Mutating a helical minibinder against a MerR family regulator

The target is a MerR family transcriptional regulator from Limisphaerales, possibly a single domain of it.

Target sequence: MTQSPCDSPLVALDGYEPGPELLHSIEAAARMTHVPRRLIALYCRHGLVAPVMDPEAGGWFFNDDGIRALRRIEHLRLMCGMNFTAIRLVLELLDEVERLQRELRFLRRR

Starting binder sequence: NNYSKKELLSLFRRRIRRVAAERAAEGDPEEAEQEARVVEEFIEEFLDEGNVQGAVDIFEVYLQ

The two are predicted to dock like this:
């Protein structure tokens, strides 16, 4: 899928499901997203991106959802001019929307 | 201690700019500058909110 998650934050919420997929090192994620690795680490330390831990090698790795999250953060920062607190708030609200959408789907189930 | 917000920001900026210059000399100057500017902006925001520990946390990640 080559549709950019940077253009559609709500779409990324709708499709979030972790699963077995290629894992990217922080260096690869930096190249793929154009986010310096130190900023990626900062985002992970502050809970804006959820990295996948490699139990054998240790350290942070990123699946497709992580790459999309990094691109979303950079979109909010660069295109919307958001500061750290605003980015965190938007991401928290998007998480809450996604949670409520799951709850609605569950309640509508027959 | 009772450092003002401006004094704290100046201390962070001095260290960040020294590190950024070293990184620029060793690698990609544009990347080093981007990292430094973003980190300084986030630190200033945390200091504006009175959250000195948040500023320190950002700074420590930047140094790694």
């Amino acid at each position: 899928m080559t549709q950019s998650p940077c253009d559609s934050p709500l779409v990324a919420l709708d499709g979030y499901e972790p699963g077995p997929e290629l894992l990217h090192s922080i260096e690869a994620a930096a190249r793929m997203t154009h986010v310096p690795r130190r900023l990626i680490a900062l985002y992970c330390r502050h809970g804006l991106v959820a990295p996948v831990m490699d139990p054998e090698a240790g350290g942070w790795f990123f699946n497709d959802d992580g790459i999309r999250a990094l691109r979303r953060i950079e979109h909010l920062r660069l295109m919307c001019g958001m500061n750290f607190t605003a980015i965190r708030l938007v991401l928290e609200l998007l998480d809450e929307v996604e949670r409520l959408q799951r709850e609605l789907r569950f309640l509508r189930r027959r | 201690n009772n450092y003002s917000k401006k004094e704290l920001l100046s201390l962070f900026r001095r260290r960040i700019r020294r590190v950024a210059a070293e990184r620029a000399a060793e690698g990609d100057p544009e990347e080093a500058e981007q990292e430094a500017r973003v980190v300084e902006e986030f630190i200033e925001e945390f200091l504006d909110e009175g959250n000195v520990q948040g500023a320190v946390d950002i700074f420590e990640v930047y140094l790694q």

All structures and effects described here come from computation, and none has been measured in an assay.

The first mutant, E35D, is predicted to impair binding. In the starting design, E35 on the binder's second helix lies against the target's P36 and R38 and forms a salt bridge with that arginine. Aspartate keeps the charge but is one methylene shorter, and the mutant cannot be placed reliably on the target. Reach may therefore matter here as well as charge.

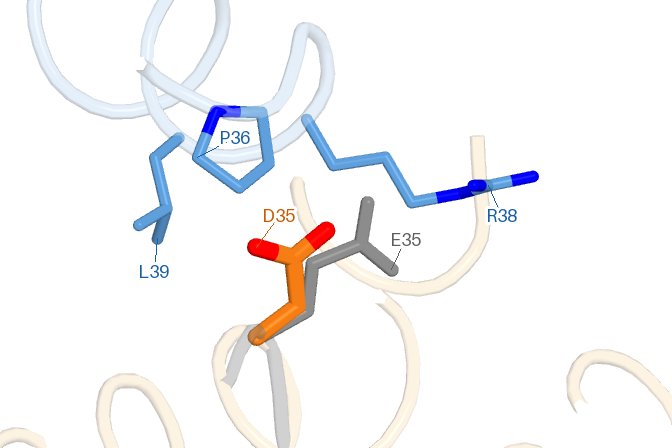
E35D is overlaid on the earlier design's pose near target P36, R38 and L39, with the old side chain gray, the new one orange and target residues blue. Here and below, any dashes link polar atoms that lie close in one sampled model; the text goes by what most predictions agree on, which may be fewer bonds.

V61D is predicted to improve binding. The valine, on the binder's third helix, rests against target A41, L42 and R45. Aspartate gives up A41, adds H46 and forms a salt bridge with R45, a plausible source of the gain. Elsewhere, binder E41 pairs with target R77, while binder E35 trades its salt bridge to target R38 for contact with target L39. This mutant becomes the best design so far.

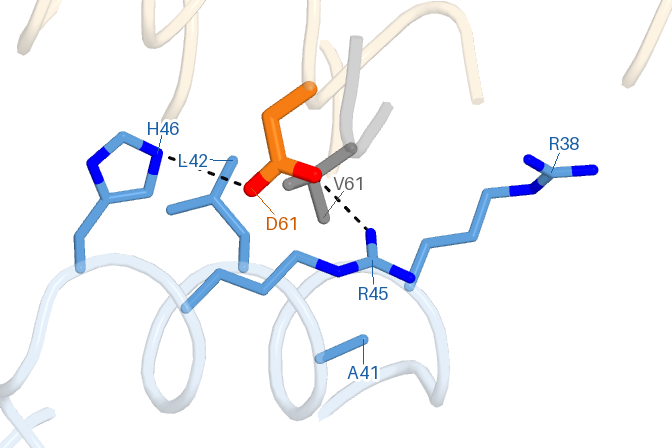
V61D is shown with target R38, A41, L42, R45 and H46.

V38Q is expected to hurt binding severely. Binder V38, in the second helix, sits against target L39 and R77. Glutamine keeps both contacts and even adds a hydrogen bond to R77, so the contacts alone do not explain the loss. A compact nonpolar group may suit this spot better than an amide that must shed water to fit. Valine stays.

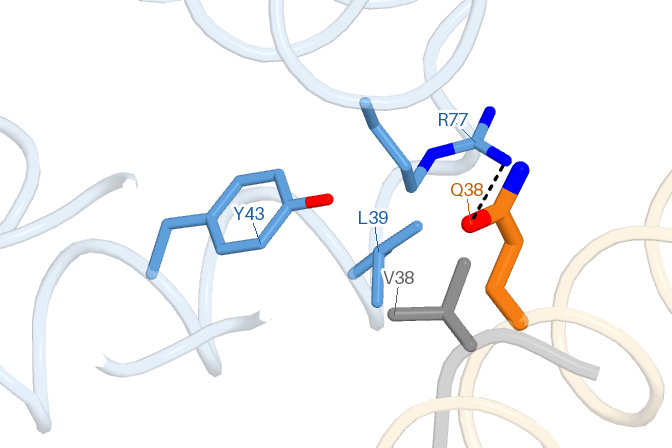
V38Q is shown with target L39, Y43 and R77.

For Q34R+V38E, the prediction is sharply diminished binding. Binder Q34 normally touches target P36, one helical turn from V38, but the mutant has no dependable bound arrangement. Putting a charge against target L39 could be costly, as the glutamine result suggests, although the two mutations cannot be separated here.

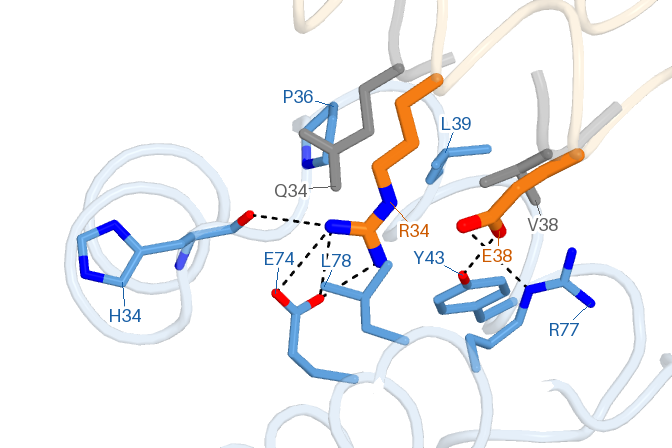
Q34R+V38E is shown with target H34, P36, L39, Y43, E74, R77 and L78.

Q34E+F42L is predicted to impair binding greatly. Binder F42, also in the second helix, lays its ring against target Y43, R77 and F84. The mutant shrinks that side chain while adding a charge beside target P36, and its position on the target becomes uncertain. Either mutation, or both, could be responsible.

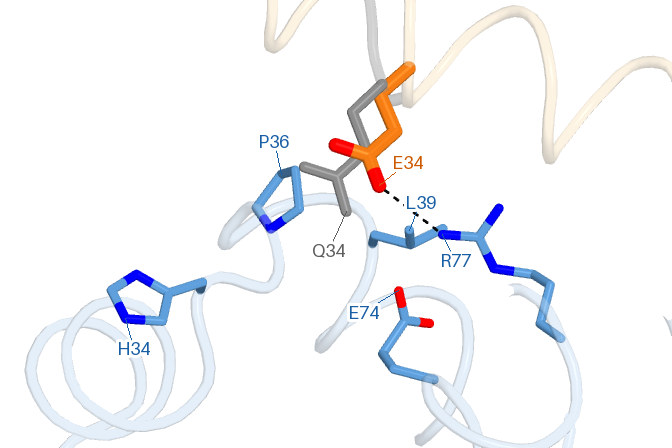
Q34E is shown with target H34, P36, L39, E74 and R77.

R37E+D61V is expected to hurt. Binder position 37 has no consistent contact with the target as either arginine or glutamate. The restored valine returns to target A41, L42 and R45 without the salt bridge, and binder E41 loses its pairing with target R77. Undoing V61D probably accounts for the decline, though R37E may contribute.

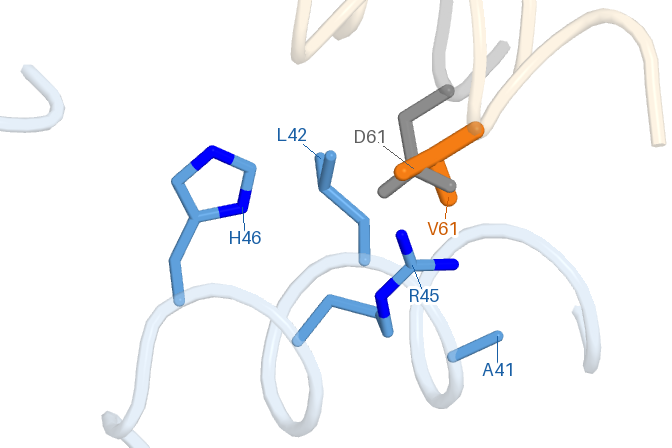
D61V is shown with target A41, L42, R45 and H46.

F42L on its own is predicted to diminish binding. Where the phenylalanine reaches target Y43, R77 and F84, leucine reaches only F84. Binder V38 now touches target F84 too, while binder F46 loses it. Leucine is hydrophobic but seems too small to cover this aromatic patch. The loss is milder than with Q34E+F42L, so this mutation may explain only part of that result.

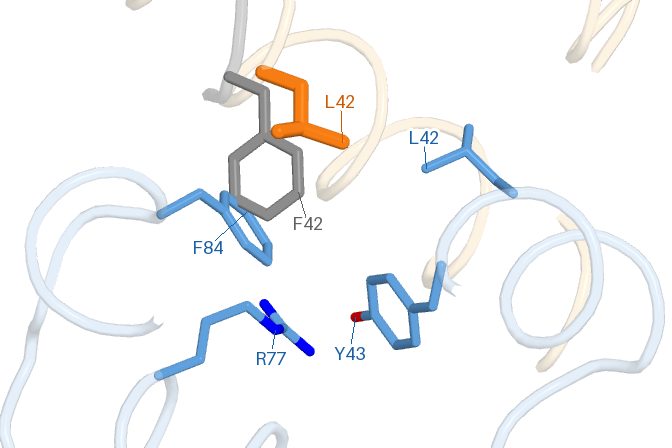
F42L is shown with target L42, Y43, R77 and F84.

D61M is predicted to impair binding markedly. Binder D61 sits among target L42, R45 and H46, and methionine cannot replace its salt bridge to R45. No credible complex emerges. Since the uncharged valine does give a defined complex, the greater length of methionine may be an additional problem.

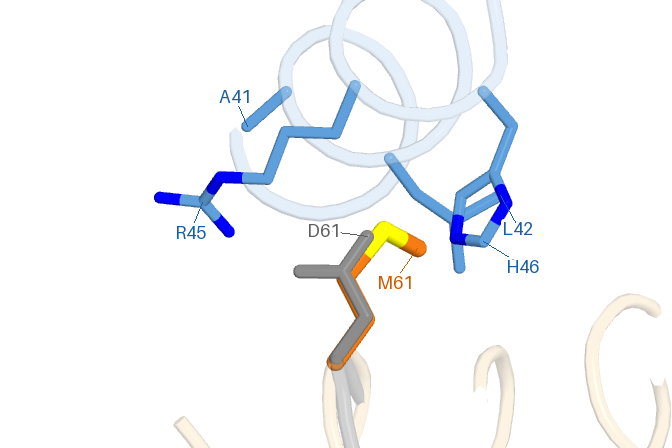
D61M is overlaid on the earlier design's pose near target A41, L42, R45 and H46.

With V38F+E45D, binding is expected to suffer badly. Binder E45, in the second helix, touches target N83 and hydrogen bonds to the backbone of target F84. Aspartate might fall short of that backbone, and a phenyl ring might crowd target L39 and R77. Without a trustworthy structure or the single mutants, both ideas remain conjecture.

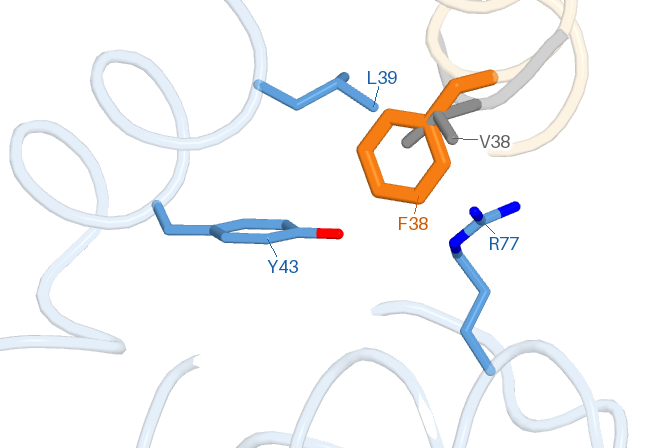
V38F is shown with target L39, Y43 and R77.

V38E+D61A is predicted to diminish binding steeply. It puts a charge at the binder's contact with target L39 and removes the carboxylate that pairs with target R45. The binder no longer settles convincingly on the target. Both positions are already known to be sensitive in these predictions, so neither can take the blame alone.

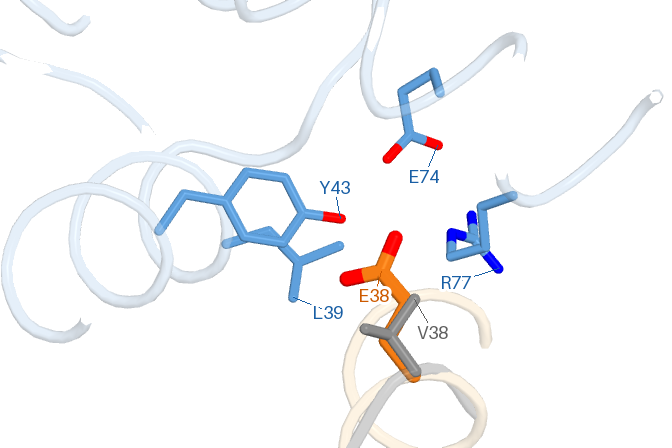
V38E is overlaid on the earlier design's pose near target L39, Y43, E74 and R77.

D61I is expected to hurt considerably. Like methionine, isoleucine offers no charge to target R45 and no hydrogen bond to target H46, and the bound arrangement is unresolved. It is only one methylene larger than valine, which suggests little tolerance for extra nonpolar bulk. Aspartate remains in place.

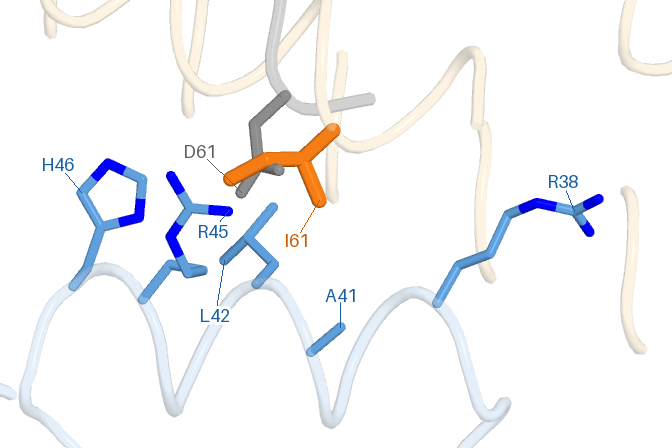
D61I is shown with target R38, A41, L42, R45 and H46.

A large impairment of binding is predicted for E31H+I58R. Binder E31, early in the second helix, touches target P36, and binder I58, in the third, rests on target L42 and H46. The mutant yields no reliable complex. Arginine at 58 would replace a nonpolar contact with a positive charge near the target's R45, but the histidine could also be at fault.

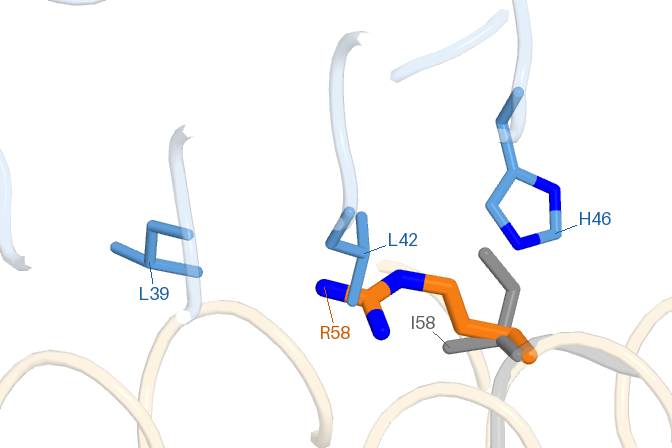
I58R is overlaid on the earlier design's pose near target L39, L42 and H46.

R23H+E35K is predicted to impair binding severely. Binder R23, on the first helix, lies against target R38 despite their like charges, and binder E35 touches target P36, R38 and L39. The mutant's placement is uncertain. Lysine would bring a positive charge beside target R38 where an acid had been, a likely penalty that cannot be separated from the effect of R23H.

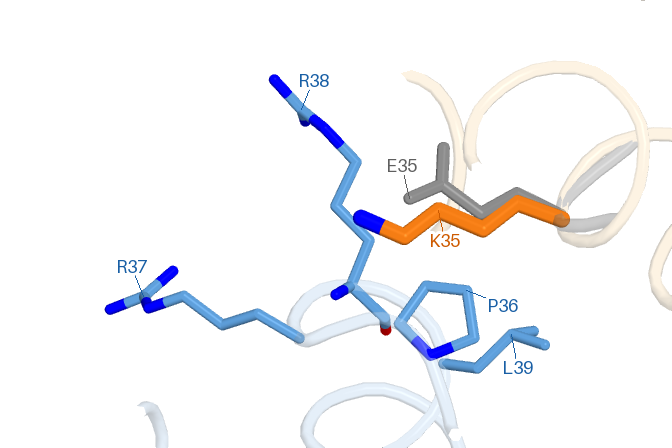
E35K is overlaid on the earlier design's pose near target P36, R37, R38 and L39.

Q34E+D48G is predicted to leave binding about the same. Binder position 48 has no lasting target contact before or after. The new E34 keeps its contact with target P36 and forms a salt bridge with target R77, but also approaches the like charge of target E74. Meanwhile binder E41 loses its own bridge to R77. These gains and losses may cancel, and neither mutation is kept.

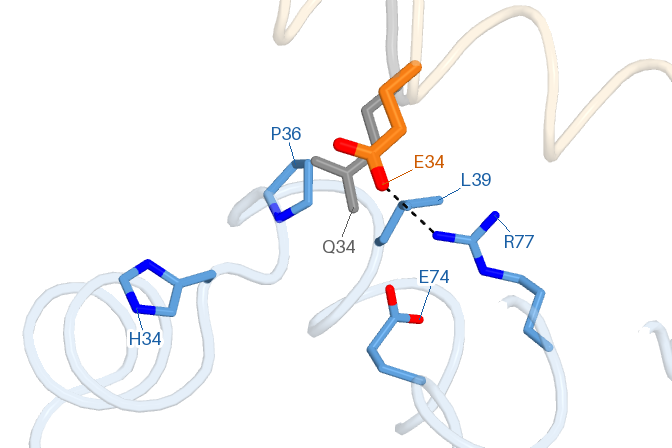
Q34E is shown with target H34, P36, L39, E74 and R77.

F12M+F42W is predicted to boost binding. Position 12, in the binder's first helix, makes no regular target contact with either side chain. At 42, tryptophan keeps target Y43 and F84, gives up R77 and adds target L42 and L48, while binder I58 loses contact with target L42. The broader ring probably covers this hydrophobic patch more fully, although an indirect effect of F12M cannot be excluded. Both mutations join V61D in the best design so far.

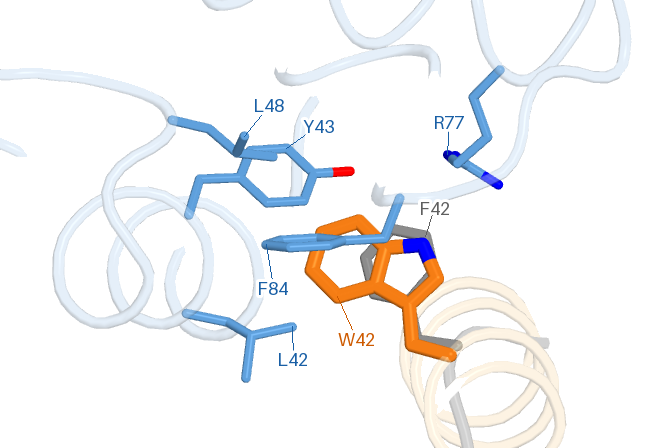
F42W is shown with target L42, Y43, L48, R77 and F84.

Q34R is expected to make little difference. In the current design, binder Q34 touches target P36 and L39 and hydrogen bonds to target E74. Arginine keeps P36, loses L39, forms a salt bridge with E74 and hydrogen bonds to the backbone of target H34, but comes close to the positive target R77. This mirrors Q34E: either charge finds both a partner and a repulsion. The result also points toward V38E as the main problem in Q34R+V38E, though the background differs. Glutamine is retained.

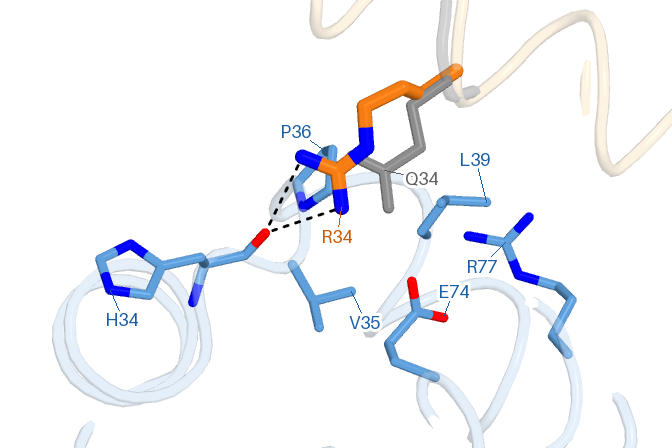
Q34R is shown with target H34, V35, P36, L39, E74 and R77.

R23D is predicted to diminish binding. It turns the like-charge encounter with target R38 into a salt bridge, but the arginine's packing against R38 disappears, and binder D61 loses its bridge to target R45. The long side chain may be worth more than its repulsion costs, or it may help position the binder's helices. A new ion pair has to be judged together with what it displaces.

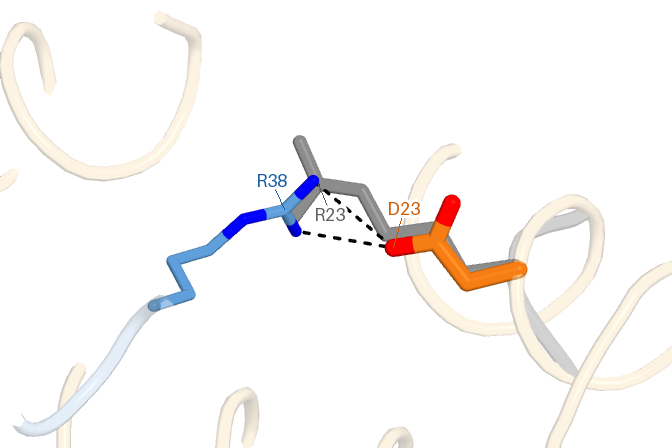
R23D is shown with target R38.

W42L is expected to hurt binding greatly. The binder's tryptophan spans target L42, Y43, L48 and F84, whereas leucine retains only F84. Together with F42L, this supports the view that the patch calls for a large aromatic surface. Tryptophan stays.

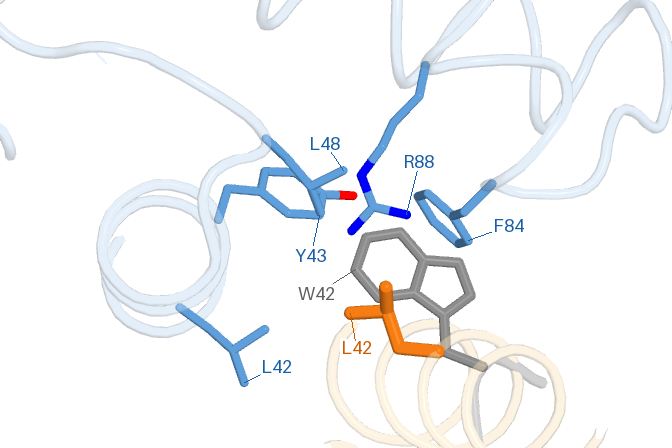
W42L is shown with target L42, Y43, L48, F84 and R88.

D57N+Q64A is predicted to improve binding. Binder position 57, in the third helix, only grazes target H46 as either aspartate or asparagine. At the binder's C-terminus, Q64 has no persistent contact, and alanine merely brushes target R38. These faint contacts do not explain the gain, and it cannot be assigned to either mutation. Both are kept.

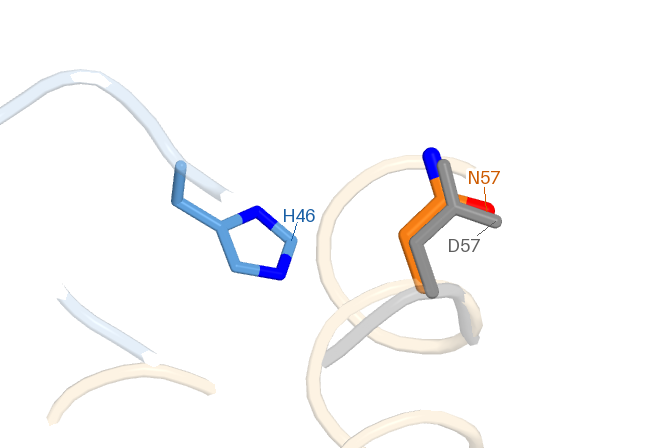
D57N is shown with target H46.

The best design overall carries F12M+F42W+D57N+V61D+Q64A. Its modelled interface is confident, and it is predicted to bind far better than the starting design.

Final binder sequence: NNYSKKELLSLMRRRIRRVAAERAAEGDPEEAEQEARVVEEWIEEFLDEGNVQGAVNIFEDYLA

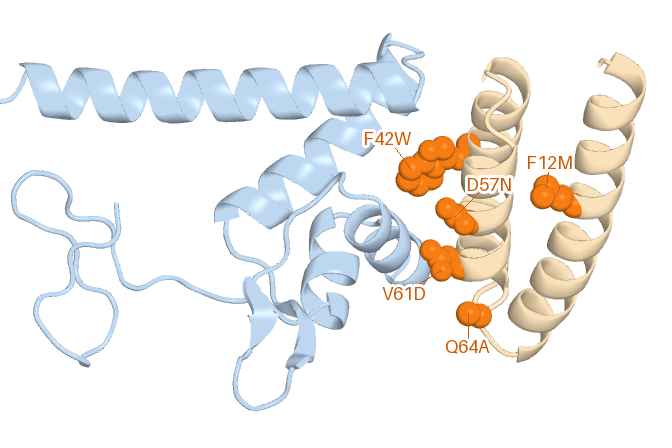
The final complex is shown with the target pale blue, the binder pale orange and the side chains that differ from the start as orange spheres.

The predictions favor a binder whose second helix presents two nonpolar side chains of different sizes. Position 42 needs a large aromatic ring, with tryptophan covering target Y43, H46, L48 and F84 in the final model. Position 38 favors a compact valine against target L39, R77 and F84. Leucine at 42 and glutamine at 38 are both disfavored, and glutamate and phenylalanine at 38 appear only in double mutants that fare badly.

Around this center, the predictions favor well-placed acids. Binder position 61 prefers aspartate to valine, and much prefers it to isoleucine or methionine. It pairs with target R45 in earlier models but hydrogen bonds to target H46 and touches target L42 in the final one, so a short polar side chain may matter more than any one salt bridge. Binder position 35 favors the reach of glutamate toward target P36 and R38. Binder E41 pairs with target R77, E45 hydrogen bonds to the backbone of target F84 and T85, and E49 also bonds to T85. Binder I58 rests on target H46 and E31 on target P36, although none of these last five positions is tested alone.

Binder position 34 appears to tolerate either charge without benefit, and position 23 favors its long arginine over aspartate even beside target R38. The changes to avoid, by these predictions, are shrinking the ring at 42, making 38 polar, shortening 35, adding nonpolar bulk at 61, and giving up packing merely to gain a salt bridge.